# Mutating an antibody against a molybdopterin synthase sulfur carrier subunit

The target is the molybdopterin synthase sulfur carrier subunit from Bacteroidota.

Target sequence: MKLTIALFGITREIVGSPQLELTVPAGQSVQELLAELHQSFPALGQLRSLAVAVNNEYAQPGTQLQERDEIALIPPVSGG

Starting antibody Fv, heavy (HC) and light (LC) chains each numbered sequentially: VH: EVQLVESGGGLVQPGGSLRLSCAASGLTISDYTMRWVRQAPGKGLEWVSLIISDTFTRYADSVKGRFIISRHNSKNILYLQMNSLRAEDTAVYFCARSDIDNILDVWGQGTAVTVSA VL: DIQLTQSPSFLSASVGDRVTITCRASQGIESFLAWYQQKPGRAPKLLIYAASNLQSGVPSRFSGSGSGTVFTLTISSLQPEDFATYYCQQVYSPPITFGQGTKLEIK

Computed backbone of the complex, before any changes:
Amino acid sequence: MKLTIALFGITREIVGSPQLELTVPAGQSVQELLAELHQSFPALGQLRSLAVAVNNEYAQPGTQLQERDEIALIPPVSGG
Amino acid sequence: EVQLVESGGGLVQPGGSLRLSCAASGLTISDYTMRWVRQAPGKGLEWVSLIISDTFTRYADSVKGRFIISRHNSKNILYLQMNSLRAEDTAVYFCARSDIDNILDVWGQGTAVTVSA
Amino acid sequence: DIQLTQSPSFLSASVGDRVTITCRASQGIESFLAWYQQKPGRAPKLLIYAASNLQSGVPSRFSGSGSGTVFTLTISSLQPEDFATYYCQQVYSPPITFGQGTKLEIK
Repeated sequence: MKLTIALFGITREIVGSPQLELTVPAGQSVQELLAELHQSFPALGQLRSLAVAVNNEYAQPGTQLQERDEIALIPPVSGG
Repeated sequence: EVQLVESGGGLVQPGGSLRLSCAASGLTISDYTMRWVRQAPGKGLEWVSLIISDTFTRYADSVKGRFIISRHNSKNILYLQMNSLRAEDTAVYFCARSDIDNILDVWGQGTAVTVSA
Repeated sequence: DIQLTQSPSFLSASVGDRVTITCRASQGIESFLAWYQQKPGRAPKLLIYAASNLQSGVPSRFSGSGSGTVFTLTISSLQPEDFATYYCQQVYSPPITFGQGTKLEIK
């Protein structure tokens, strides 16, 4: 399953690009995606928080991803 | 009040070294991406380096391999170790805080570095 | 790297004038553009972020517009304290880059 992940703010600096494409197992969860991203980009794991938005809504760790999903990494907001 | 104060600038010969410091107050530097930006006399702004964590730093090509950004979290101080200095490194050096959108919302007042033979 | 080109590089205007400065990006950057003001001997100060959002504490005579590749900074009624150099900056794709600057002089 091919995912396209939009990156914002500090996550662009860490990855070096405005977006990232990944091939992942079908039905991968948000939590599993984050684990893979932390392995590939350890600096993401050092952020105070890192949220995943799916189709413009914050997703829960157990949310299953689909190839058609609009996925974004949302870095921490100051004070938030 | 949030404040950044640079120090350590001065006159140095080509090939020399200098360490810049940036003392932060009203913010914890380990919570933010911190950057160095420089401005040569009469010129524009040039990004030099960033630190996100102790294991993630980046450098402009013009300084890569010669400059080392670091921080001391308990003292709340950002550093720039500048080695093998060249005349083209002559500039005012600013430290700056990046907000979540990579925008430089807090700047220090700058410290001047002159590299002259 | 994304290049930003400002026009004009130099501008002379009178107090009370409406002033417009343009920043052009070498590729699309959506709205990921900031504007800074720098007075001689001082650090830059953030004016505008995300192309059009006014930073807290910045006078309302400053405004930003544009998206994609062309952006403008407008000062609706120029004041004596607005004499400065203005820089645009993109934060779309690393590394962050700045325009070459526009020096604004008051007649």

All structures and binding effects here are model predictions, not experimental findings.

## Trial 1: HC D54Y, HC N102M, LC P94W

Q: HC Asp54 has no steady contact, HC Asn102 hydrogen-bonds to target Gly9's backbone, and LC Pro94 rests on target Arg12, Glu13 and Gly16. What does enlarging all three do?

A: A large loss is predicted, with no reliable pose. Crowding is plausible, but no single mutation can be blamed.

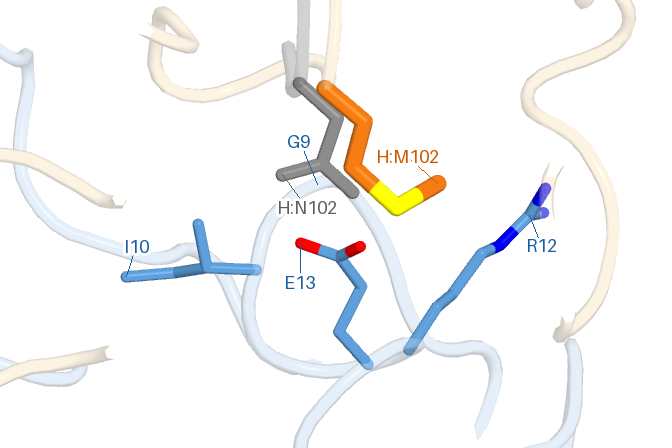
HC N102M near target Gly9, Ile10, Arg12 and Glu13, with the old side chain gray, the new orange and the target blue. Dashes in these pictures mark polar contacts in a single prediction; the description keeps to bonds found in a majority of the models.

## Trial 2: HC S53P, HC N102L, LC F32L

Q: HC Ser53 hydrogen-bonds to target Gln46, HC Asn102 to Gly9, and LC Phe32 packs against target Phe8 and Arg12. How do these nonpolar replacements fare?

A: They bring a predicted gain and become the template, the running best. HC Leu102 packs against target Gly9, Ile10 and Glu13, perhaps outweighing the diminished contacts with Gln46, Phe8 and Arg12.

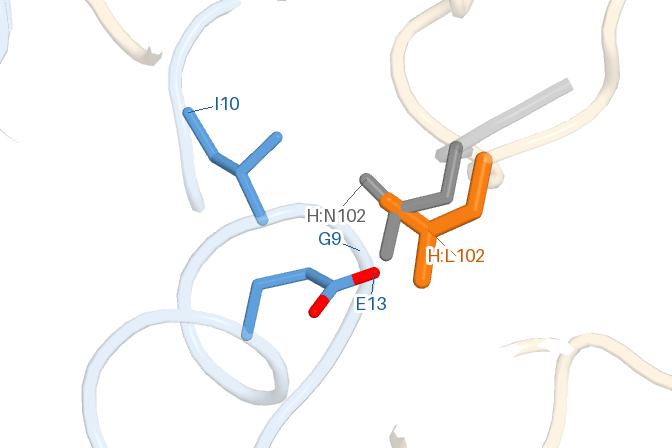
HC N102L with target Gly9, Ile10 and Glu13.

## Trial 3: HC I100G, LC Y92W

Q: HC Ile100 in CDR-H3 lies against target Pro75, Pro76 and Val77; LC Tyr92 touches target Arg12 and Pro18. What follows from shrinking one and enlarging the other?

A: A predicted gain, carried forward. The pose shifts: HC Gly100 forms backbone hydrogen bonds with target Ile10 and Pro76, and HC Asp99 a salt bridge with target Arg48. LC Trp92 retains Arg12. Glycine probably lets the loop approach more closely, though neither mutation is isolated.

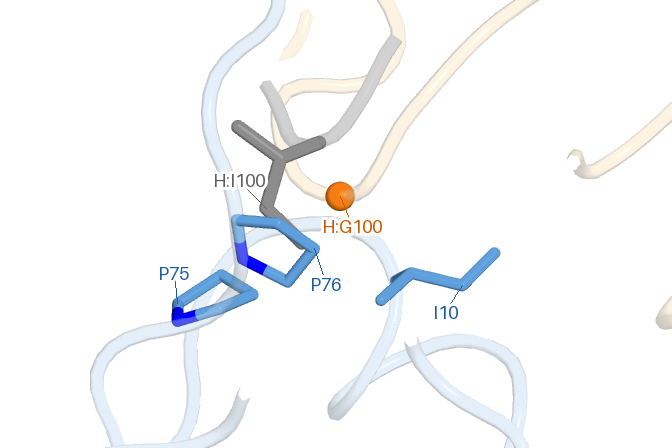
HC I100G with target Ile10, Pro75 and Pro76, the old binder overlaid on the new pose.

## Trial 4: HC R35F, HC L102I

Q: HC Arg35 forms a salt bridge with target Glu13, and HC Leu102 covers target Gly9, Ile10 and Glu13. Can phenylalanine and isoleucine substitute?

A: The predicted loss is large, and the pose uncertain. Glu13 may miss its charge partner, or isoleucine's branching may fit poorly.

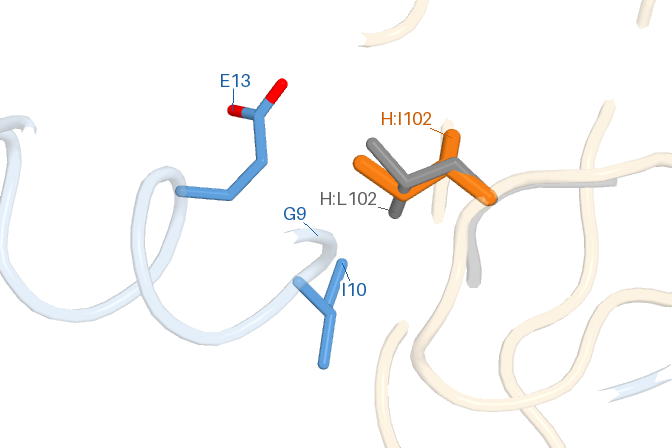
HC L102I with target Gly9, Ile10 and Glu13.

## Trial 5: HC F56Q

Q: HC Phe56 in CDR-H2 packs against target Glu13, Ile14 and Ala43. What does a polar side chain do here?

A: It causes a predicted loss. Glutamine only grazes Ile14 and Ala43, suggesting that this nonpolar patch prefers a broad hydrophobic partner.

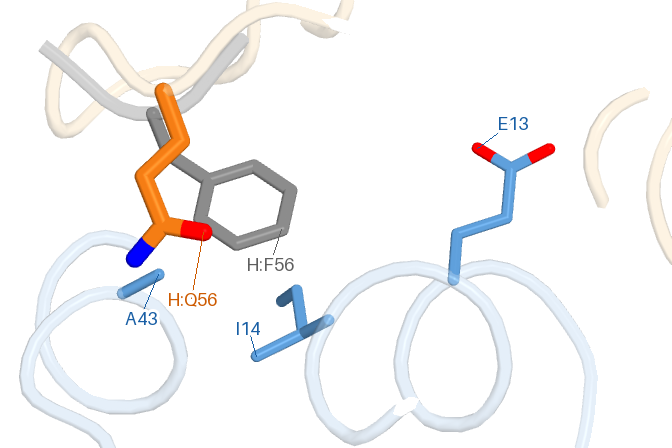
HC F56Q with target Glu13, Ile14 and Ala43.

## Trial 6: HC D54T

Q: HC Asp54 only brushes target Gln46. How does threonine compare?

A: A loss is predicted, although threonine both hydrogen-bonds to Gln46 and packs against it. The contacts do not explain this.

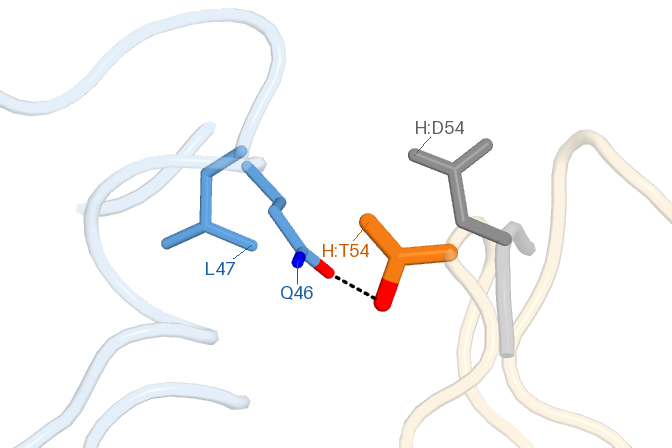
HC D54T with target Gln46 and Leu47, the old binder overlaid on the new pose.

## Trial 7: LC W92E

Q: LC Trp92 in CDR-L3 lies against target Arg12 and hydrogen-bonds to it through the backbone. What about an opposite charge for that arginine?

A: The result is a predicted loss. Glutamate keeps the backbone bond and adds a salt bridge, but ring packing against arginine seems worth more.

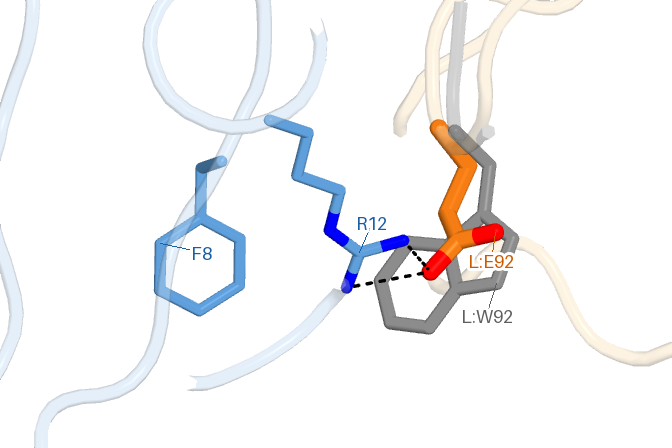
LC W92E with target Phe8 and Arg12.

## Trial 8: HC G100L, HC D105F

Q: HC Gly100 bonds to the backbones of target Ile10 and Pro76, while HC Asp105 skims target Ser78. What does hydrophobic bulk bring?

A: A predicted loss. HC Leu100 trades those bonds for packing on target Val77 and Ser78, HC Phe105 finds no steady partner, and the shifted pose breaks the Arg48 salt bridge. Leucine probably holds the loop away.

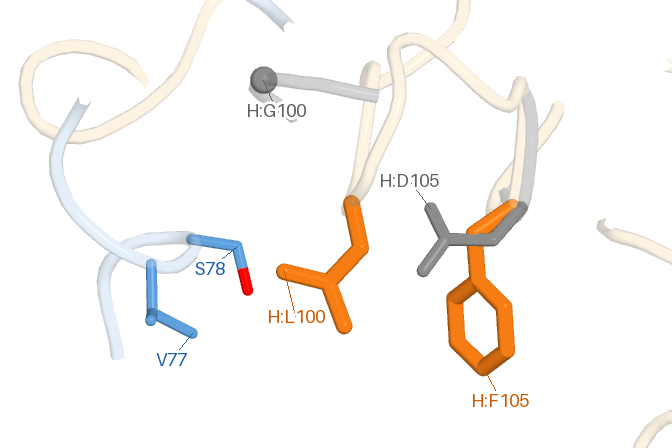
HC G100L and D105F with target Val77 and Ser78, the old binder overlaid on the new pose.

## Trial 9: HC L50R, HC D99Y

Q: HC Leu50 scarcely reaches target Glu13; HC Asp99 pairs with target Arg48 and touches Pro76, Val77 and Ser78. How do arginine and tyrosine fare?

A: They give a large predicted loss and no dependable pose. Removing the salt bridge or crowding the neighbouring HC Arg35 could be responsible.

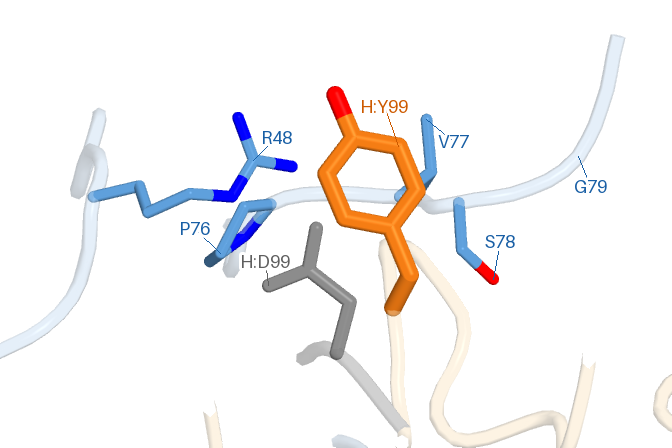
HC D99Y overlaid on the template's pose, with target Arg48 and Pro76 through Gly79.

## Trial 10: LC Y49R

Q: Framework residue LC Tyr49 has no steady target contact. Does arginine change anything?

A: Predicted binding is essentially unchanged, so the template stays. Arginine just grazes target Val77 and Ser78, and a new hydrogen bond from HC Asp105 to Ser78 brings no evident benefit.

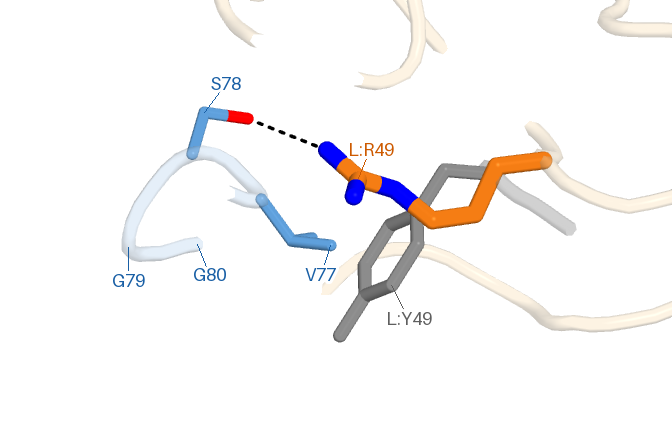
LC Y49R with target Val77, Ser78, Gly79 and Gly80.

## Trial 11: HC L50Y, HC L102I, HC D105T

Q: HC Leu50 and HC Asp105 lightly touch target Glu13 and Ser78, respectively; HC Leu102 covers target Gly9, Ile10 and Glu13. What happens when all three change?

A: A large predicted loss follows, without a credible pose. L102I, shared with trial 4, is suspect but never tested alone.

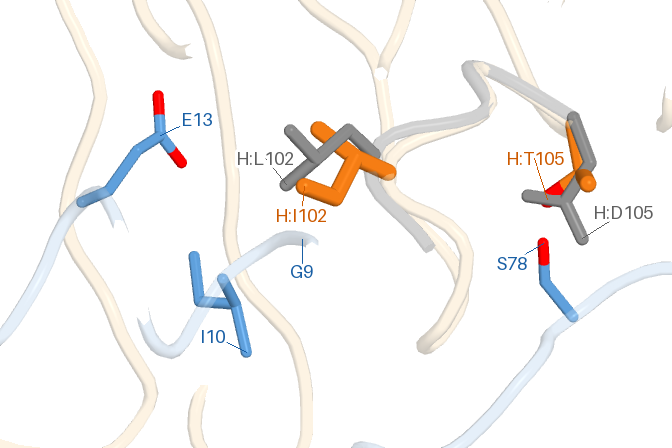
HC L102I and D105T overlaid on the template's pose, with target Gly9, Ile10, Glu13 and Ser78.

## Trial 12: HC P53S

Q: HC Pro53 makes marginal contact with target Gln46. What does restoring serine do?

A: It yields a predicted gain and a new template. Serine packs against Gln46 without regaining its hydrogen bond, perhaps because CDR-H2 is freer to settle. Trial 2 may have gained despite its proline.

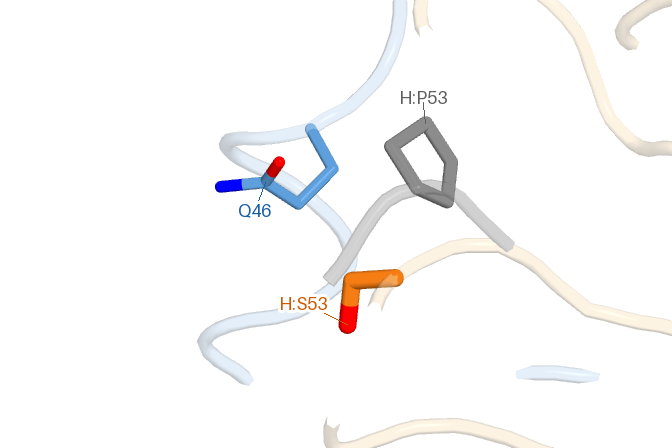
HC P53S with target Gln46.

## Trial 13: HC S53T, LC W92Y, LC P94Y

Q: HC Ser53 meets target Gln46, LC Trp92 meets Arg12, and LC Pro94 meets Arg12 and Glu13. How do threonine and two tyrosines compare?

A: The model predicts a large loss. HC Thr53 adds contact with target Ala43 and LC Tyr92 retains Arg12, but LC Tyr94 touches only Glu13. Proline may shape CDR-L3, though its role is not isolated.

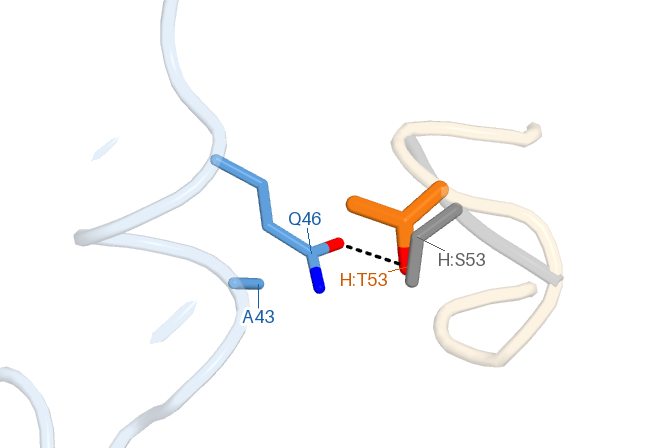
HC S53T with target Ala43 and Gln46.

## Trial 14: LC L32Q, LC V91A

Q: Neither LC Leu32 nor LC Val91 steadily touches the target. Can changing them matter?

A: Yes: a predicted gain makes this the template. Neither new residue has a steady contact, but LC Trp92 now packs against target Phe8, and HC Asp101 against Ser78. The pair may let neighbouring loops settle.

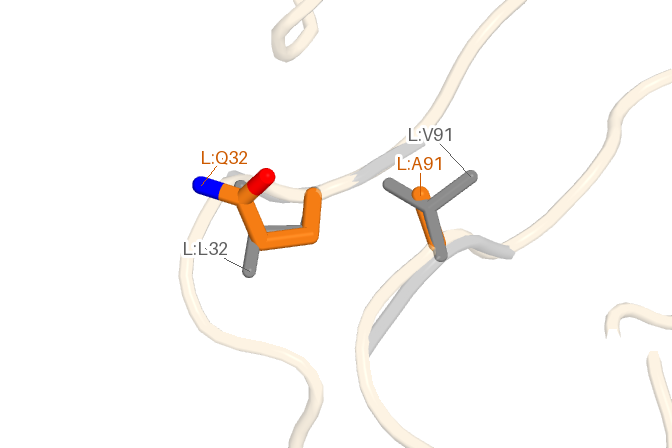
LC L32Q and V91A, with no target residue close enough to show.

## Trial 15: HC D31S, HC I103L

Q: HC Asp31 rests against target Arg48, and HC Ile103 brushes target Ser78. What do serine and leucine do?

A: Predicted binding holds level, and the template stays. Both contacts persist, suggesting tolerant positions. HC Arg35 loses its salt bridge to target Glu13, while HC Leu50 gains packing there.

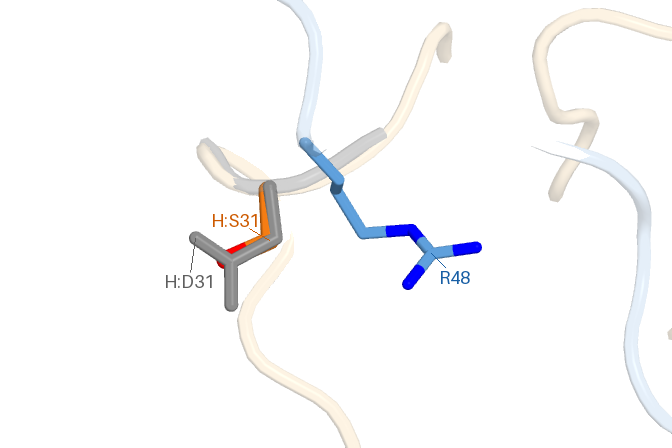
HC D31S with target Arg48.

## Trial 16: HC I52V, HC G100I, HC D101Y

Q: HC Ile52 packs against target Ile10 and Ile14. HC Gly100 hydrogen-bonds to target Ile10 and Pro76, and HC Asp101 to Pro76 and Ser78. Are these mutations tolerated?

A: No: the predicted loss is large, with no trustworthy pose. Added bulk plausibly disrupts CDR-H3's hydrogen bonds, and valine may also weaken packing.

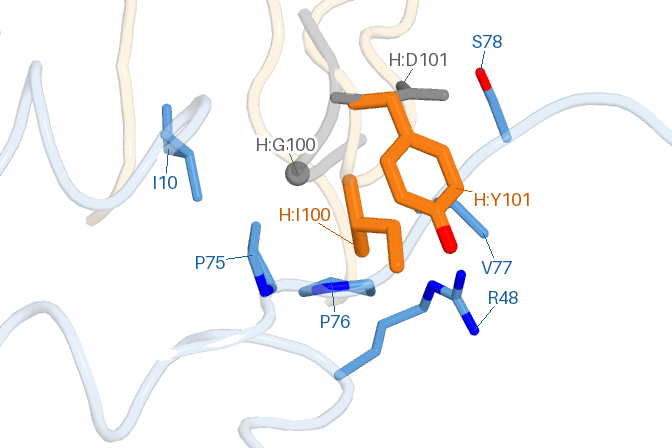
HC G100I and D101Y overlaid on the template's pose, with target Ile10, Arg48 and Pro75 through Ser78.

## Trial 17: HC T33P, HC I103L

Q: HC Thr33 sits against target Ile10, and HC Ile103 skims target Ser78. How do proline and leucine fare?

A: No clear predicted gain or loss emerges, so neither is kept. Both contacts survive, suggesting that threonine's hydroxyl is dispensable.

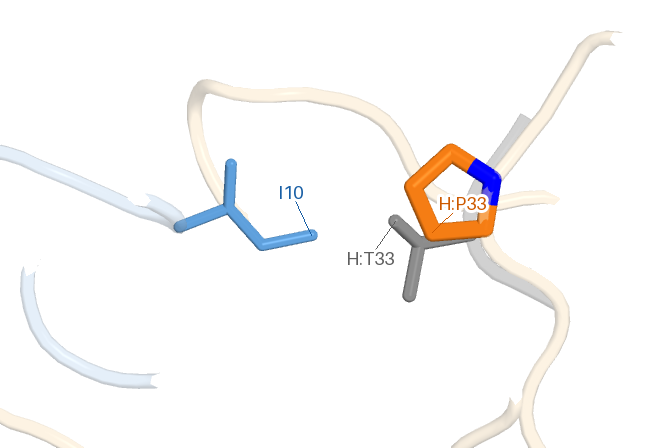
HC T33P with target Ile10.

## Trial 18: HC D31S, LC E30D

Q: HC Asp31 touches target Arg48, while LC Glu30 has no steady partner. What does shortening both do?

A: The prediction hardly moves, and the template stands. Serine still meets Arg48 and LC Asp30 stays uninvolved, so charge at HC 31 seems unnecessary.

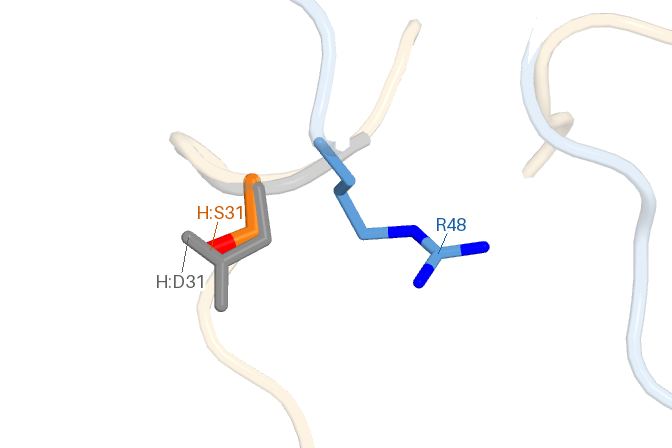
HC D31S with target Arg48.

## What the target wants

The best design comes from trial 14 and carries HC I100G, HC N102L, LC F32Q, LC V91A and LC Y92W. It shows a large predicted gain over the start, with a confidently modelled interface.

Final sequence: VH: EVQLVESGGGLVQPGGSLRLSCAASGLTISDYTMRWVRQAPGKGLEWVSLIISDTFTRYADSVKGRFIISRHNSKNILYLQMNSLRAEDTAVYFCARSDGDLILDVWGQGTAVTVSA VL: DIQLTQSPSFLSASVGDRVTITCRASQGIESQLAWYQQKPGRAPKLLIYAASNLQSGVPSRFSGSGSGTVFTLTISSLQPEDFATYYCQQAWSPPITFGQGTKLEIK

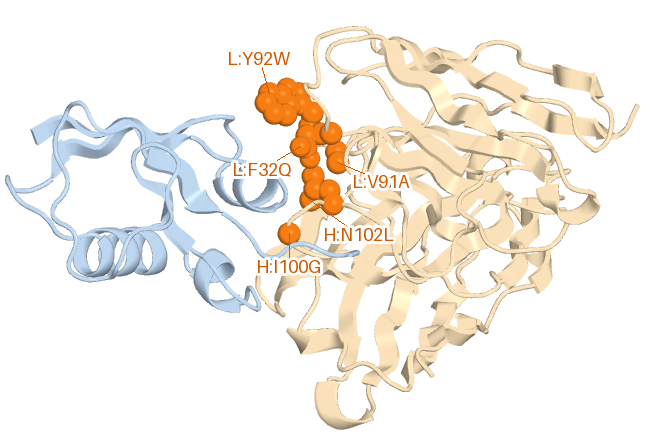
The final complex, target pale blue and binder pale orange, with side chains that differ from the start as orange spheres.

The predictions favor a close-fitting CDR-H3: HC Asp99 paired with target Arg48, HC Gly100 and Asp101 hydrogen-bonded to target Ile10, Pro76 and Ser78, and HC Leu102 over target Gly9 and Ile10. They also favor hydrophobic HC Ile52 and Phe56 around target Ile14, HC Ser53 beside target Gln46, and LC Trp92 and Pro94 against target Arg12. HC Arg35 pairs with target Glu13, though one variant holds level without that bridge.

They disfavor glutamine at HC 56, glutamate at LC 92, threonine at HC 54 and proline at HC 53. Bulk at HC 50, HC 100 or LC 94 and isoleucine at HC 102 also look risky, but only from combined mutations. In these models, close fit appears to matter more than an extra hydrogen bond or salt bridge.